Scientist: The target is a pentapeptide repeat-containing protein from Actinomycetes: PDRSGADLAGADLRGADLRRADLRGTVLIGADLRRADLRGADLLGADTRGADLGGTDLRDALFLTRTQLDAARGDRVTHLPAWADRPAHWPA

The starting antibody Fv, numbered sequentially along each chain, is: VH: EVQLVESGGGLVQPGGSLRLSCAASGFTLSSYSMHWVRQAPGKGLEWVASILIILGLTSYADSVKGRFTISADTSKNTAYLQMNSLRAEDTAVYYCARKVRHNRPYSGVERNSYWGQGTLVTVSS VL: DIQMTQSPSSLSASVGDRVTITCRASQSSGNYVAWYQQKPGSAPSLLIYSASSLASGVPSRFSGSRSGTDFTLTISSLQPEDFATYYCQQSGEGMRSTFGQGTKVEIK

Predicted complex (target, then binder):
Amino acid sequence: PDRSGADLAGADLRGADLRRADLRGTVLIGADLRRADLRGADLLGADTRGADLGGTDLRDALFLTRTQLDAARGDRVTHLPAWADRPAHWPA
Amino acid sequence: EVQLVESGGGLVQPGGSLRLSCAASGFTLSSYSMHWVRQAPGKGLEWVASILIILGLTSYADSVKGRFTISADTSKNTAYLQMNSLRAEDTAVYYCARKVRHNRPYSGVERNSYWGQGTLVTVSS
Amino acid sequence: DIQMTQSPSSLSASVGDRVTITCRASQSSGNYVAWYQQKPGSAPSLLIYSASSLASGVPSRFSGSRSGTDFTLTISSLQPEDFATYYCQQSGEGMRSTFGQGTKVEIK
Repeated sequence: PDRSGADLAGADLRGADLRRADLRGTVLIGADLRRADLRGADLLGADTRGADLGGTDLRDALFLTRTQLDAARGDRVTHLPAWADRPAHWPA
Repeated sequence: EVQLVESGGGLVQPGGSLRLSCAASGFTLSSYSMHWVRQAPGKGLEWVASILIILGLTSYADSVKGRFTISADTSKNTAYLQMNSLRAEDTAVYYCARKVRHNRPYSGVERNSYWGQGTLVTVSS
Repeated sequence: DIQMTQSPSSLSASVGDRVTITCRASQSSGNYVAWYQQKPGSAPSLLIYSASSLASGVPSRFSGSRSGTDFTLTISSLQPEDFATYYCQQSGEGMRSTFGQGTKVEIK
């Protein structure tokens, strides 16, 4: 089921297959998304503050913003769409 | 206040099927992971299956994969475990649980887990 | 799957004793480890989550700790109501999970 605005704060989504998922407006504050597959997922308005994107696949993610990446934590193996520069505060 | 009630257990022959239900009250299933855990007589706890309901994400223990299906009906606030091709080693009390969210940055009510009382499944000739 | 090797399998102790139960993960689970108490005929109940955080309503004599892949549940002063079986559970594999084998605590 698709419900934008879901409260997934702190949720354990490690390794989840979220390809093409509707995450519009989803509260992902502090969520653990390490190694999750978010290819084609719709992130419009999602709140990613403190989310862990280590190893997360964000290629082709829709409506992903630089602000959302900056608010999150990632690492050197986080897979970003081609347009996105890697945030400076992420470990090398 | 938060309650989980399992039903649907019983005696079944090997190769048979049962569907277990986990009716939830006191919370809405949609933002939570729900879990089935079983315990064979005299044995320890074994995780069986999990679902994160709003996103439809599922995971299964290798011992049941391909035979069991976890699902939920949010309009009835109920999770299910469809068990097919049952074997003697599936004999157990089956619990449903709402597991604590380890990383939740707020909300004190998320600092516990909730379990039903269990439903016995016996697979015997 | 990450295996949780729990020890001891059983122990006997007197009221007032300090009791320690250990689980070792076969590979890192992070802090995604919970401890449960189960009394005969009842469902498990949560004691510790996130390796060291006390669940709501759990007496302060219970504590959890982590050193690398070793996780410890401690009961600082055993009480008669603490007769039970204890289990660790790792959830460090996304939606997948495993339990330790359990430790039965008998009170002399």

Colleague: Every structure and effect on binding here comes from computation, not experiment.

Scientist: Take heavy-chain p.Ile54Val + light-chain p.Ser29Thr. Ile54, in CDR-H2, rests against target Arg3, and Ser29, in CDR-L1, grazes target Arg14. What happens to the interaction?

Colleague: It is predicted to tighten, and this mutant becomes the baseline. Val54 lies against target Ala6 and Leu8, while Thr29 still only grazes Arg14. The shorter valine may fit that nonpolar patch better, though neither mutation is tested alone.

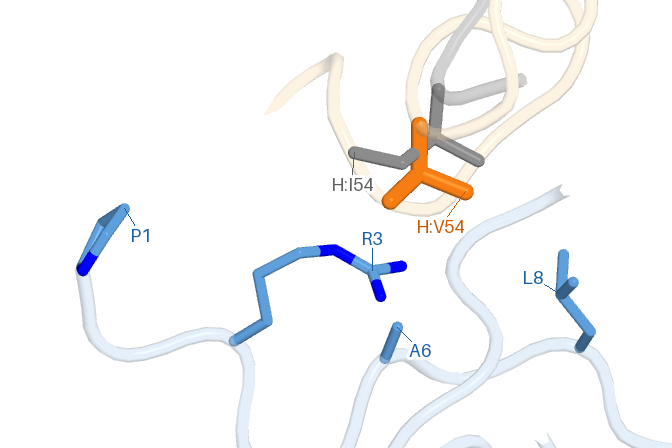
Heavy-chain p.Ile54Val near target Arg3, Ala6 and Leu8, with the old side chain gray, the new one orange and target residues blue. Dashes in these pictures mark polar contacts in a single prediction; the text goes by what most predictions agree on, which may be fewer bonds.

Scientist: In CDR-H2, Leu55 touches target Leu8 and Leu23, and Leu57 touches target Leu18. Can I order heavy-chain p.Leu55Ile + p.Leu57Glu without worrying about losing binding?

Colleague: No, predicted binding drops sharply. The mutant cannot be placed reliably on the target, so its contacts are unknown. Putting a charged glutamate against a leucine is plausibly costly, and isoleucine changes the neighboring shape too.

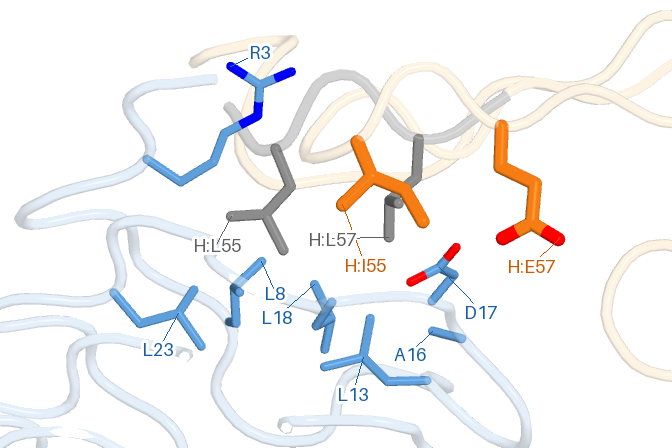
Heavy-chain p.Leu55Ile + p.Leu57Glu near target Leu8, Leu18 and Leu23.

Scientist: Pro105 and Tyr106 of CDR-H3 both lean on target Ile29. Does heavy-chain p.Pro105Asn + p.Tyr106Leu weaken the hold?

Colleague: Yes, the modelled hold is much weaker, with no dependable binding position. Proline restricts the backbone and offers a nonpolar ring, so asparagine may loosen the loop while suiting the target's isoleucine poorly.

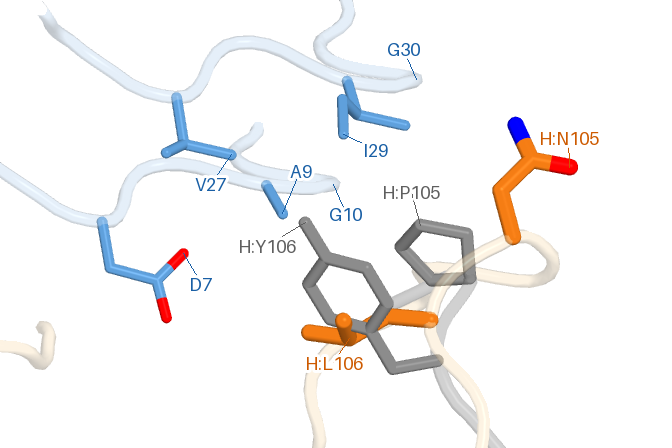
Heavy-chain p.Pro105Asn + p.Tyr106Leu near target Ala9 and Ile29.

Scientist: Which way does heavy-chain p.Arg101Tyr + p.Pro105Phe shift affinity? Besides that proline, it replaces a CDR-H3 arginine that hydrogen-bonds to the backbone of target Asp7 and Ala9, forms a salt bridge with Asp7 and touches Leu8.

Colleague: Steeply downward, by prediction, and the arrangement becomes uncertain. Tyrosine lacks arginine's charge and its several hydrogen-bond donors. Phenylalanine is nonpolar but probably cannot shape the loop as proline does.

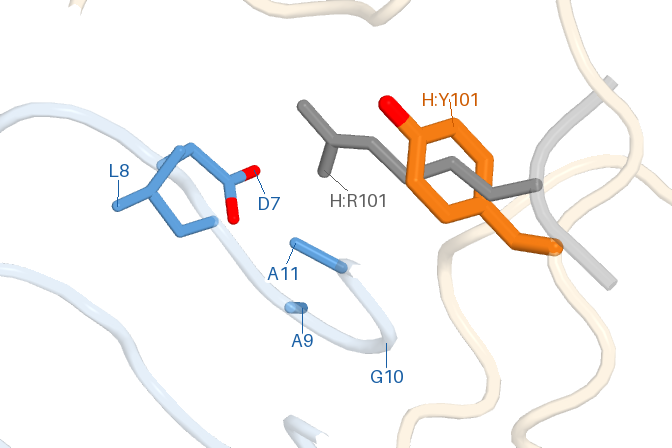
Heavy-chain p.Arg101Tyr near target Asp7, Leu8 and Ala9.

Scientist: I'm tempted to drop heavy-chain p.Ser31Lys + p.Leu57Ile + p.Asn103Gln. Ser31, in CDR-H1, brushes target Asp7 and Leu8, Leu57 meets target Leu18, and Asn103, in CDR-H3, sits against target Gly10. Would I miss a better binder?

Colleague: No, drop it; computed binding declines greatly, and no convincing complex emerges. Lysine and glutamine are longer than what they replace and may crowd the surface, while isoleucine branches closer to the backbone than leucine. Any could be responsible.

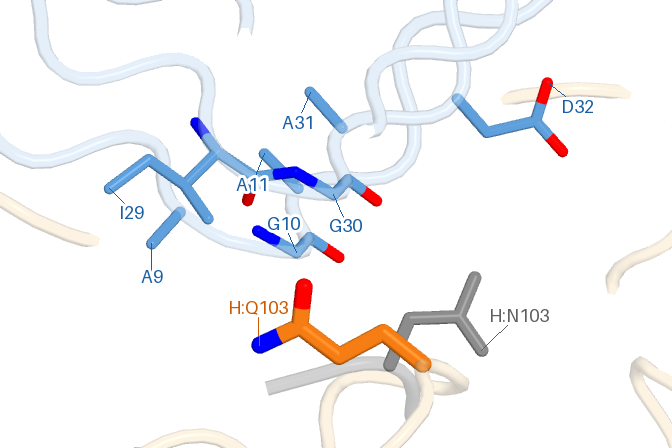
Heavy-chain p.Asn103Gln near target Ala9, Gly10 and Ala11.

Scientist: What does heavy-chain p.Ser31Asn + p.Leu52Ile do to the interaction? Ser31 has only that glancing contact, and Leu52, in CDR-H2, presses on target Leu8.

Colleague: It loosens in the prediction, though less drastically, and the placement is again unreliable. Isoleucine keeps leucine's size and greasiness, so shape may matter at 52, unless the larger asparagine at 31 is the trouble.

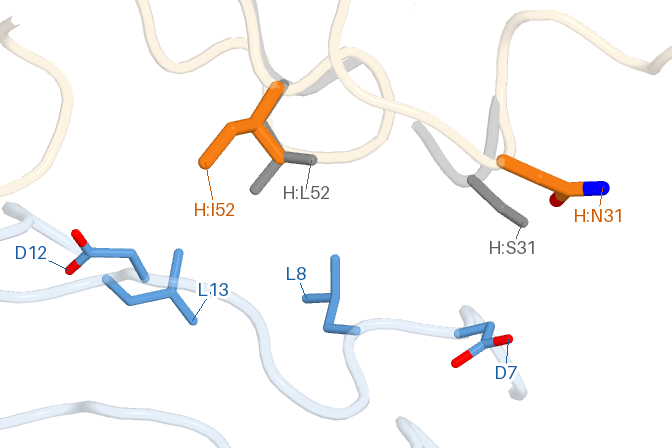
Heavy-chain p.Leu52Ile + p.Ser31Asn near target Asp7 and Leu8.

Scientist: Is heavy-chain p.Leu52Lys + p.Arg104Phe safe to order? Leu52 covers target Leu8, and Arg104, in CDR-H3, makes a salt bridge with target Asp7.

Colleague: No, binding is expected to fall heavily. Without a trustworthy structure I can only infer why: lysine brings charge to a nonpolar contact, and phenylalanine cannot pair with aspartate.

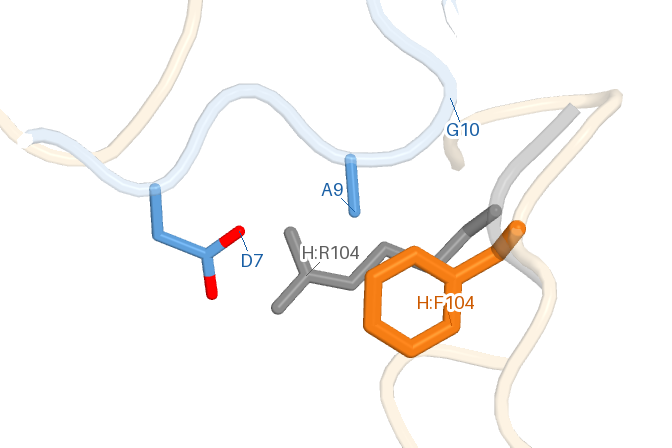
Heavy-chain p.Arg104Phe near target Asp7, Ala9 and Gly10.

Scientist: Does heavy-chain p.Leu57Val + light-chain p.Thr29Val reduce the hold? Leu57 lies on target Leu18, and Thr29 just reaches target Arg14.

Colleague: Yes, the predicted hold is greatly reduced, and the fit is unresolved. Valine at 57 may be too short to reach Leu18, suggesting that being hydrophobic is not enough. Losing the hydroxyl at 29 could also contribute.

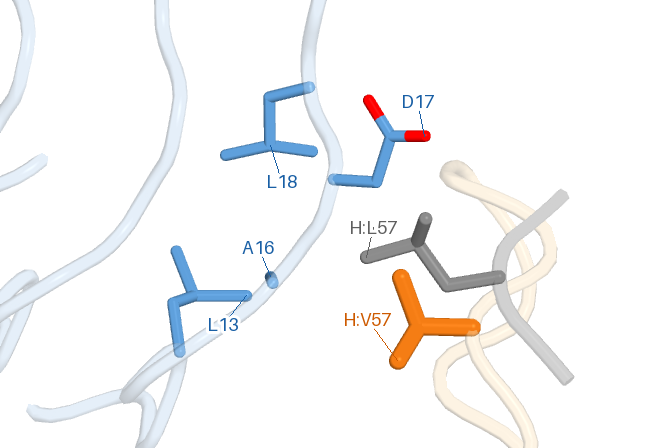
Heavy-chain p.Leu57Val near target Leu13 and Leu18.

Scientist: Predict the affinity shift for heavy-chain p.Val54Asn + p.Leu57Lys + light-chain p.Tyr32Leu. Val54 touches target Ala6 and Leu8, and Leu57 target Leu18. Tyr32, in CDR-L1, lies against target Asp12 and Arg14 and hydrogen-bonds to Asp32.

Colleague: Affinity likely drops a long way, and no firm placement is found. The heavy-chain mutations make nonpolar contacts polar, while the light-chain one removes an aromatic ring and a hydrogen-bonding hydroxyl. Each plausibly hurts.

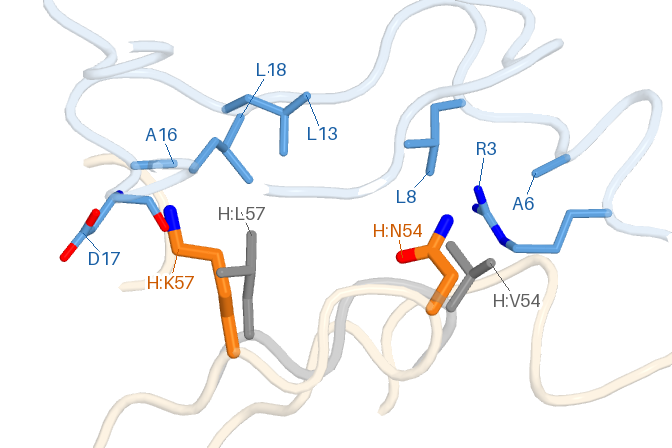
Heavy-chain p.Val54Asn + p.Leu57Lys, overlaid on the baseline's pose, near target Ala6, Leu8 and Leu18.

Scientist: In CDR-L3, Ser91 has a backbone hydrogen bond with target Arg14, which Glu93 skims. Would skipping light-chain p.Ser91Thr + p.Glu93Gln cost me a better binder?

Colleague: No, it is predicted to bind far worse, with no well-defined complex. Threonine keeps the backbone atoms, but its extra methyl might displace them. Glutamine removes a negative charge beside the target's arginine.

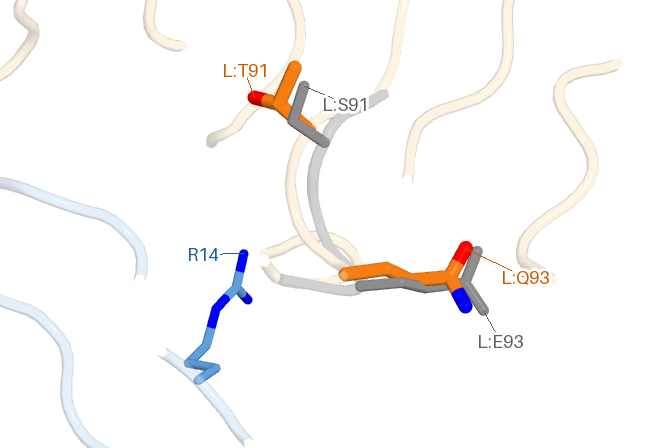
Light-chain p.Ser91Thr + p.Glu93Gln, overlaid on the baseline's pose, near target Arg14.

Scientist: Say what heavy-chain p.Arg104Gly + p.Tyr106Phe + light-chain p.Thr29Ser does to the interaction. Arg104 pairs with target Asp7, Tyr106 leans on target Ile29, and Thr29 grazes target Arg14.

Colleague: The modelled interaction loosens markedly, leaving the contacts uncertain. Glycine gives up the salt bridge and may make CDR-H3 floppy. The loss of tyrosine's hydroxyl and the return to the starting serine cannot be judged separately.

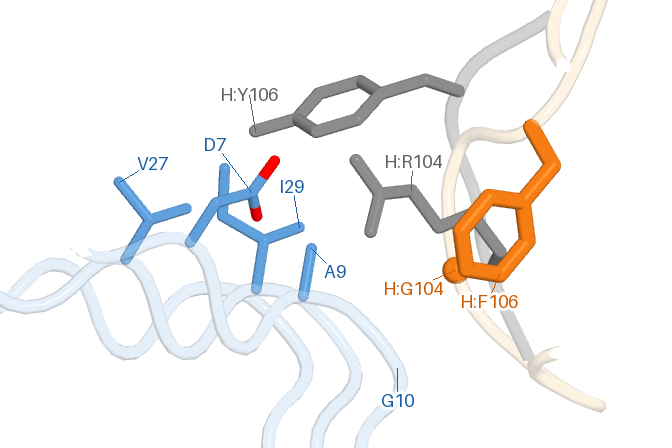
Heavy-chain p.Arg104Gly + p.Tyr106Phe near target Asp7 and Ile29.

Scientist: Can I order heavy-chain p.Lys99Glu + light-chain p.Ala55Gly without losing binding? Neither Lys99, in CDR-H3, nor Ala55, in CDR-L2, consistently touches the target.

Colleague: Yes, predicted binding improves greatly, making this the new baseline. The new residues make no lasting contact either, but others shift. Heavy-chain Leu55 gains target Leu13, and light-chain Glu93 settles against target Arg14 and forms a salt bridge with Arg35. Light-chain Gly92 loses its backbone hydrogen bond to Arg14. The effect looks indirect, perhaps through loop positioning or charge balance, and belongs to the pair.

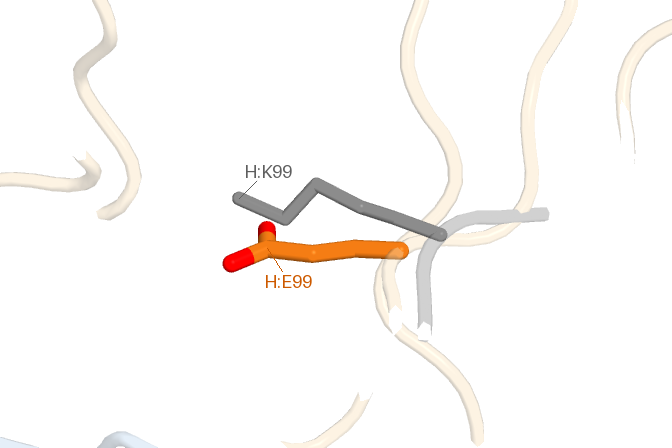
Heavy-chain p.Lys99Glu, with no target residue close enough to draw.

Scientist: Does heavy-chain p.Leu52Val + p.Asn103Glu + p.Tyr106His weaken the hold? Leu52 meets target Leu8 and Tyr106 target Ile29, while Asn103 now hydrogen-bonds to the backbone of target Gly10 as well as touching it.

Colleague: Yes, the computed hold is far weaker, and the binding position is unclear. Valine shortens a nonpolar contact, glutamate lacks asparagine's side-chain hydrogen-bond donor, and histidine is smaller and more polar than tyrosine. All may contribute.

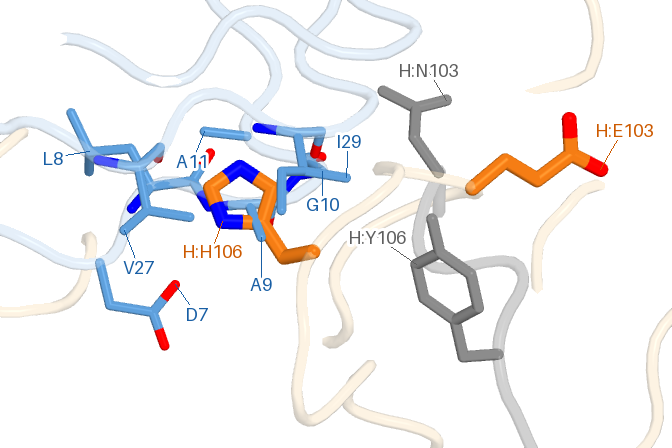
Heavy-chain p.Asn103Glu + p.Tyr106His, overlaid on the baseline's pose, near target Gly10 and Ile29.

Scientist: Which way does affinity move with heavy-chain p.Ile53Thr + p.Arg111Asn + light-chain p.Ser97Trp? These sit in CDR-H2, CDR-H3 and CDR-L3, respectively, and none has a persistent target contact.

Colleague: Upward; affinity likely rises, and this mutant becomes the baseline. The replacements make no persistent contact either, so contacts do not explain the gain. They might support the binding loops.

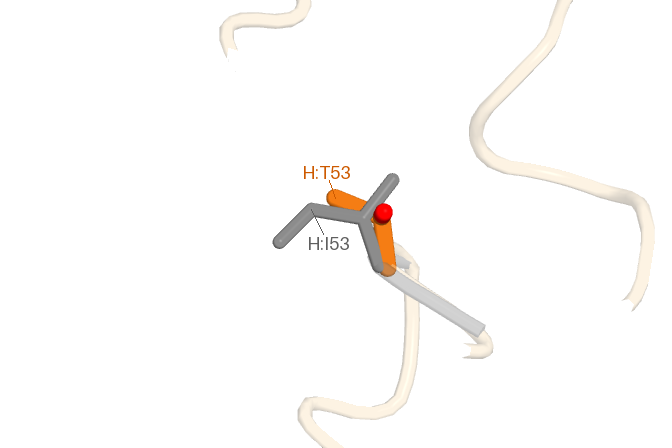
Heavy-chain p.Ile53Thr, with no target residue close enough to draw.

Scientist: Would dropping heavy-chain p.Leu55Ala + light-chain p.Ser91Asn mean missing a better binder? Leu55 now spans target Leu8, Leu13 and Leu18, and Ser91 keeps its backbone hydrogen bond with target Arg14.

Colleague: No, expected binding declines steeply, with no credible placement. Alanine probably leaves a gap among the target's leucines. Asparagine, like threonine earlier, may be too bulky at 91.

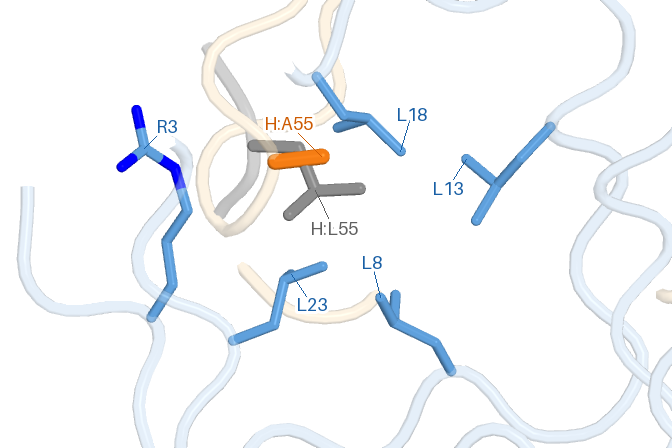
Heavy-chain p.Leu55Ala near target Leu8, Leu13 and Leu18.

Scientist: What does heavy-chain p.Tyr106His + light-chain p.Glu93Arg do to the interaction? Tyr106 now only brushes target Ala9, Val27 and Ile29. Glu93 lies against target Arg14 and pairs with Arg35.

Colleague: It is predicted to loosen greatly. His106 has no stable contact, and Arg93 still touches Arg14, but the salt bridge with Arg35 is gone. A positive charge facing target arginines is the likely problem, although histidine may share the blame.

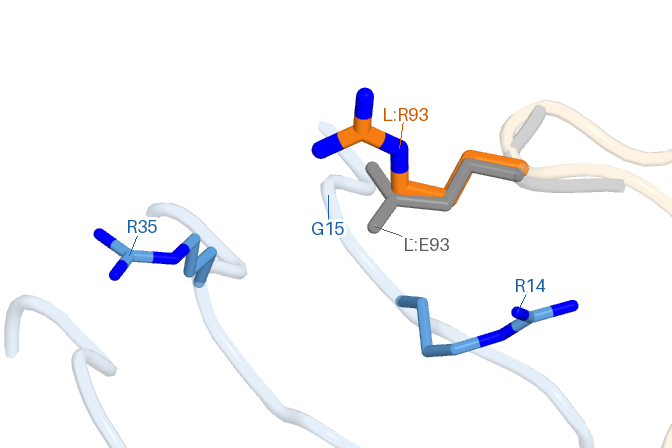
Light-chain p.Glu93Arg near target Arg14 and Arg35.

Scientist: Which design comes out best overall?

Colleague: The one carrying heavy-chain p.Ile53Thr + p.Ile54Val + p.Lys99Glu + p.Arg111Asn and light-chain p.Ser29Thr + p.Ala55Gly + p.Ser97Trp. It is predicted to bind far better than the start, with a confidently modelled interface.

Its sequence is: VH: EVQLVESGGGLVQPGGSLRLSCAASGFTLSSYSMHWVRQAPGKGLEWVASILTVLGLTSYADSVKGRFTISADTSKNTAYLQMNSLRAEDTAVYYCAREVRHNRPYSGVENNSYWGQGTLVTVSS VL: DIQMTQSPSSLSASVGDRVTITCRASQSTGNYVAWYQQKPGSAPSLLIYSASSLGSGVPSRFSGSRSGTDFTLTISSLQPEDFATYYCQQSGEGMRWTFGQGTKVEIK

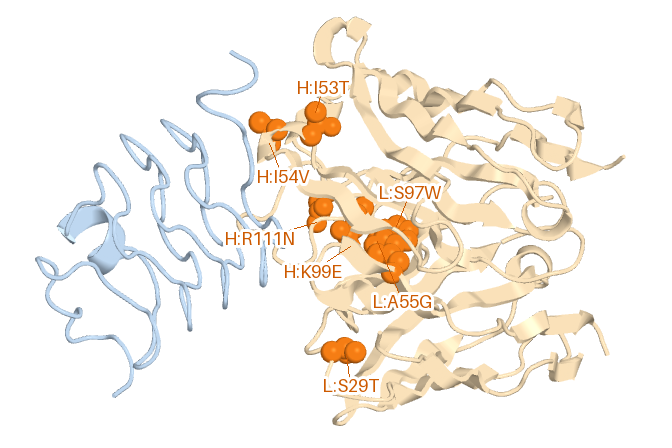
The final complex, with the target pale blue, the binder pale orange and side chains that differ from the start as orange spheres.

Scientist: What does this target want from a binder?

Colleague: The predictions favor a closely fitted nonpolar CDR-H2: heavy-chain leucines at 52, 55 and 57 over target Leu8, Leu13 and Leu18, and Val54 against target Arg3, Ala6 and Leu8. In CDR-H3, they favor Arg101 and Asn103 hydrogen-bonding to the target backbone at Asp7, Ala9 and Gly10, with Pro105 against target Ala9 and Ile29. Heavy-chain Arg104 and Tyr106 are not firm contacts in the final model, but every mutant replacing them fares worse.

On the light chain, they favor Tyr32 for its ring against target Asp12 and Arg14 and its hydrogen bond to Asp32, a small Ser91 bonding through the backbone to Arg14, and an acidic Glu93 facing target Arg14 and Arg35.

They argue against charging, shortening or reshaping the heavy-chain leucines, replacing the proline, and removing the charges that complement the target's. The gains come mostly from mutations outside direct contact. Because mutations always come in combination, each single-position preference remains an inference.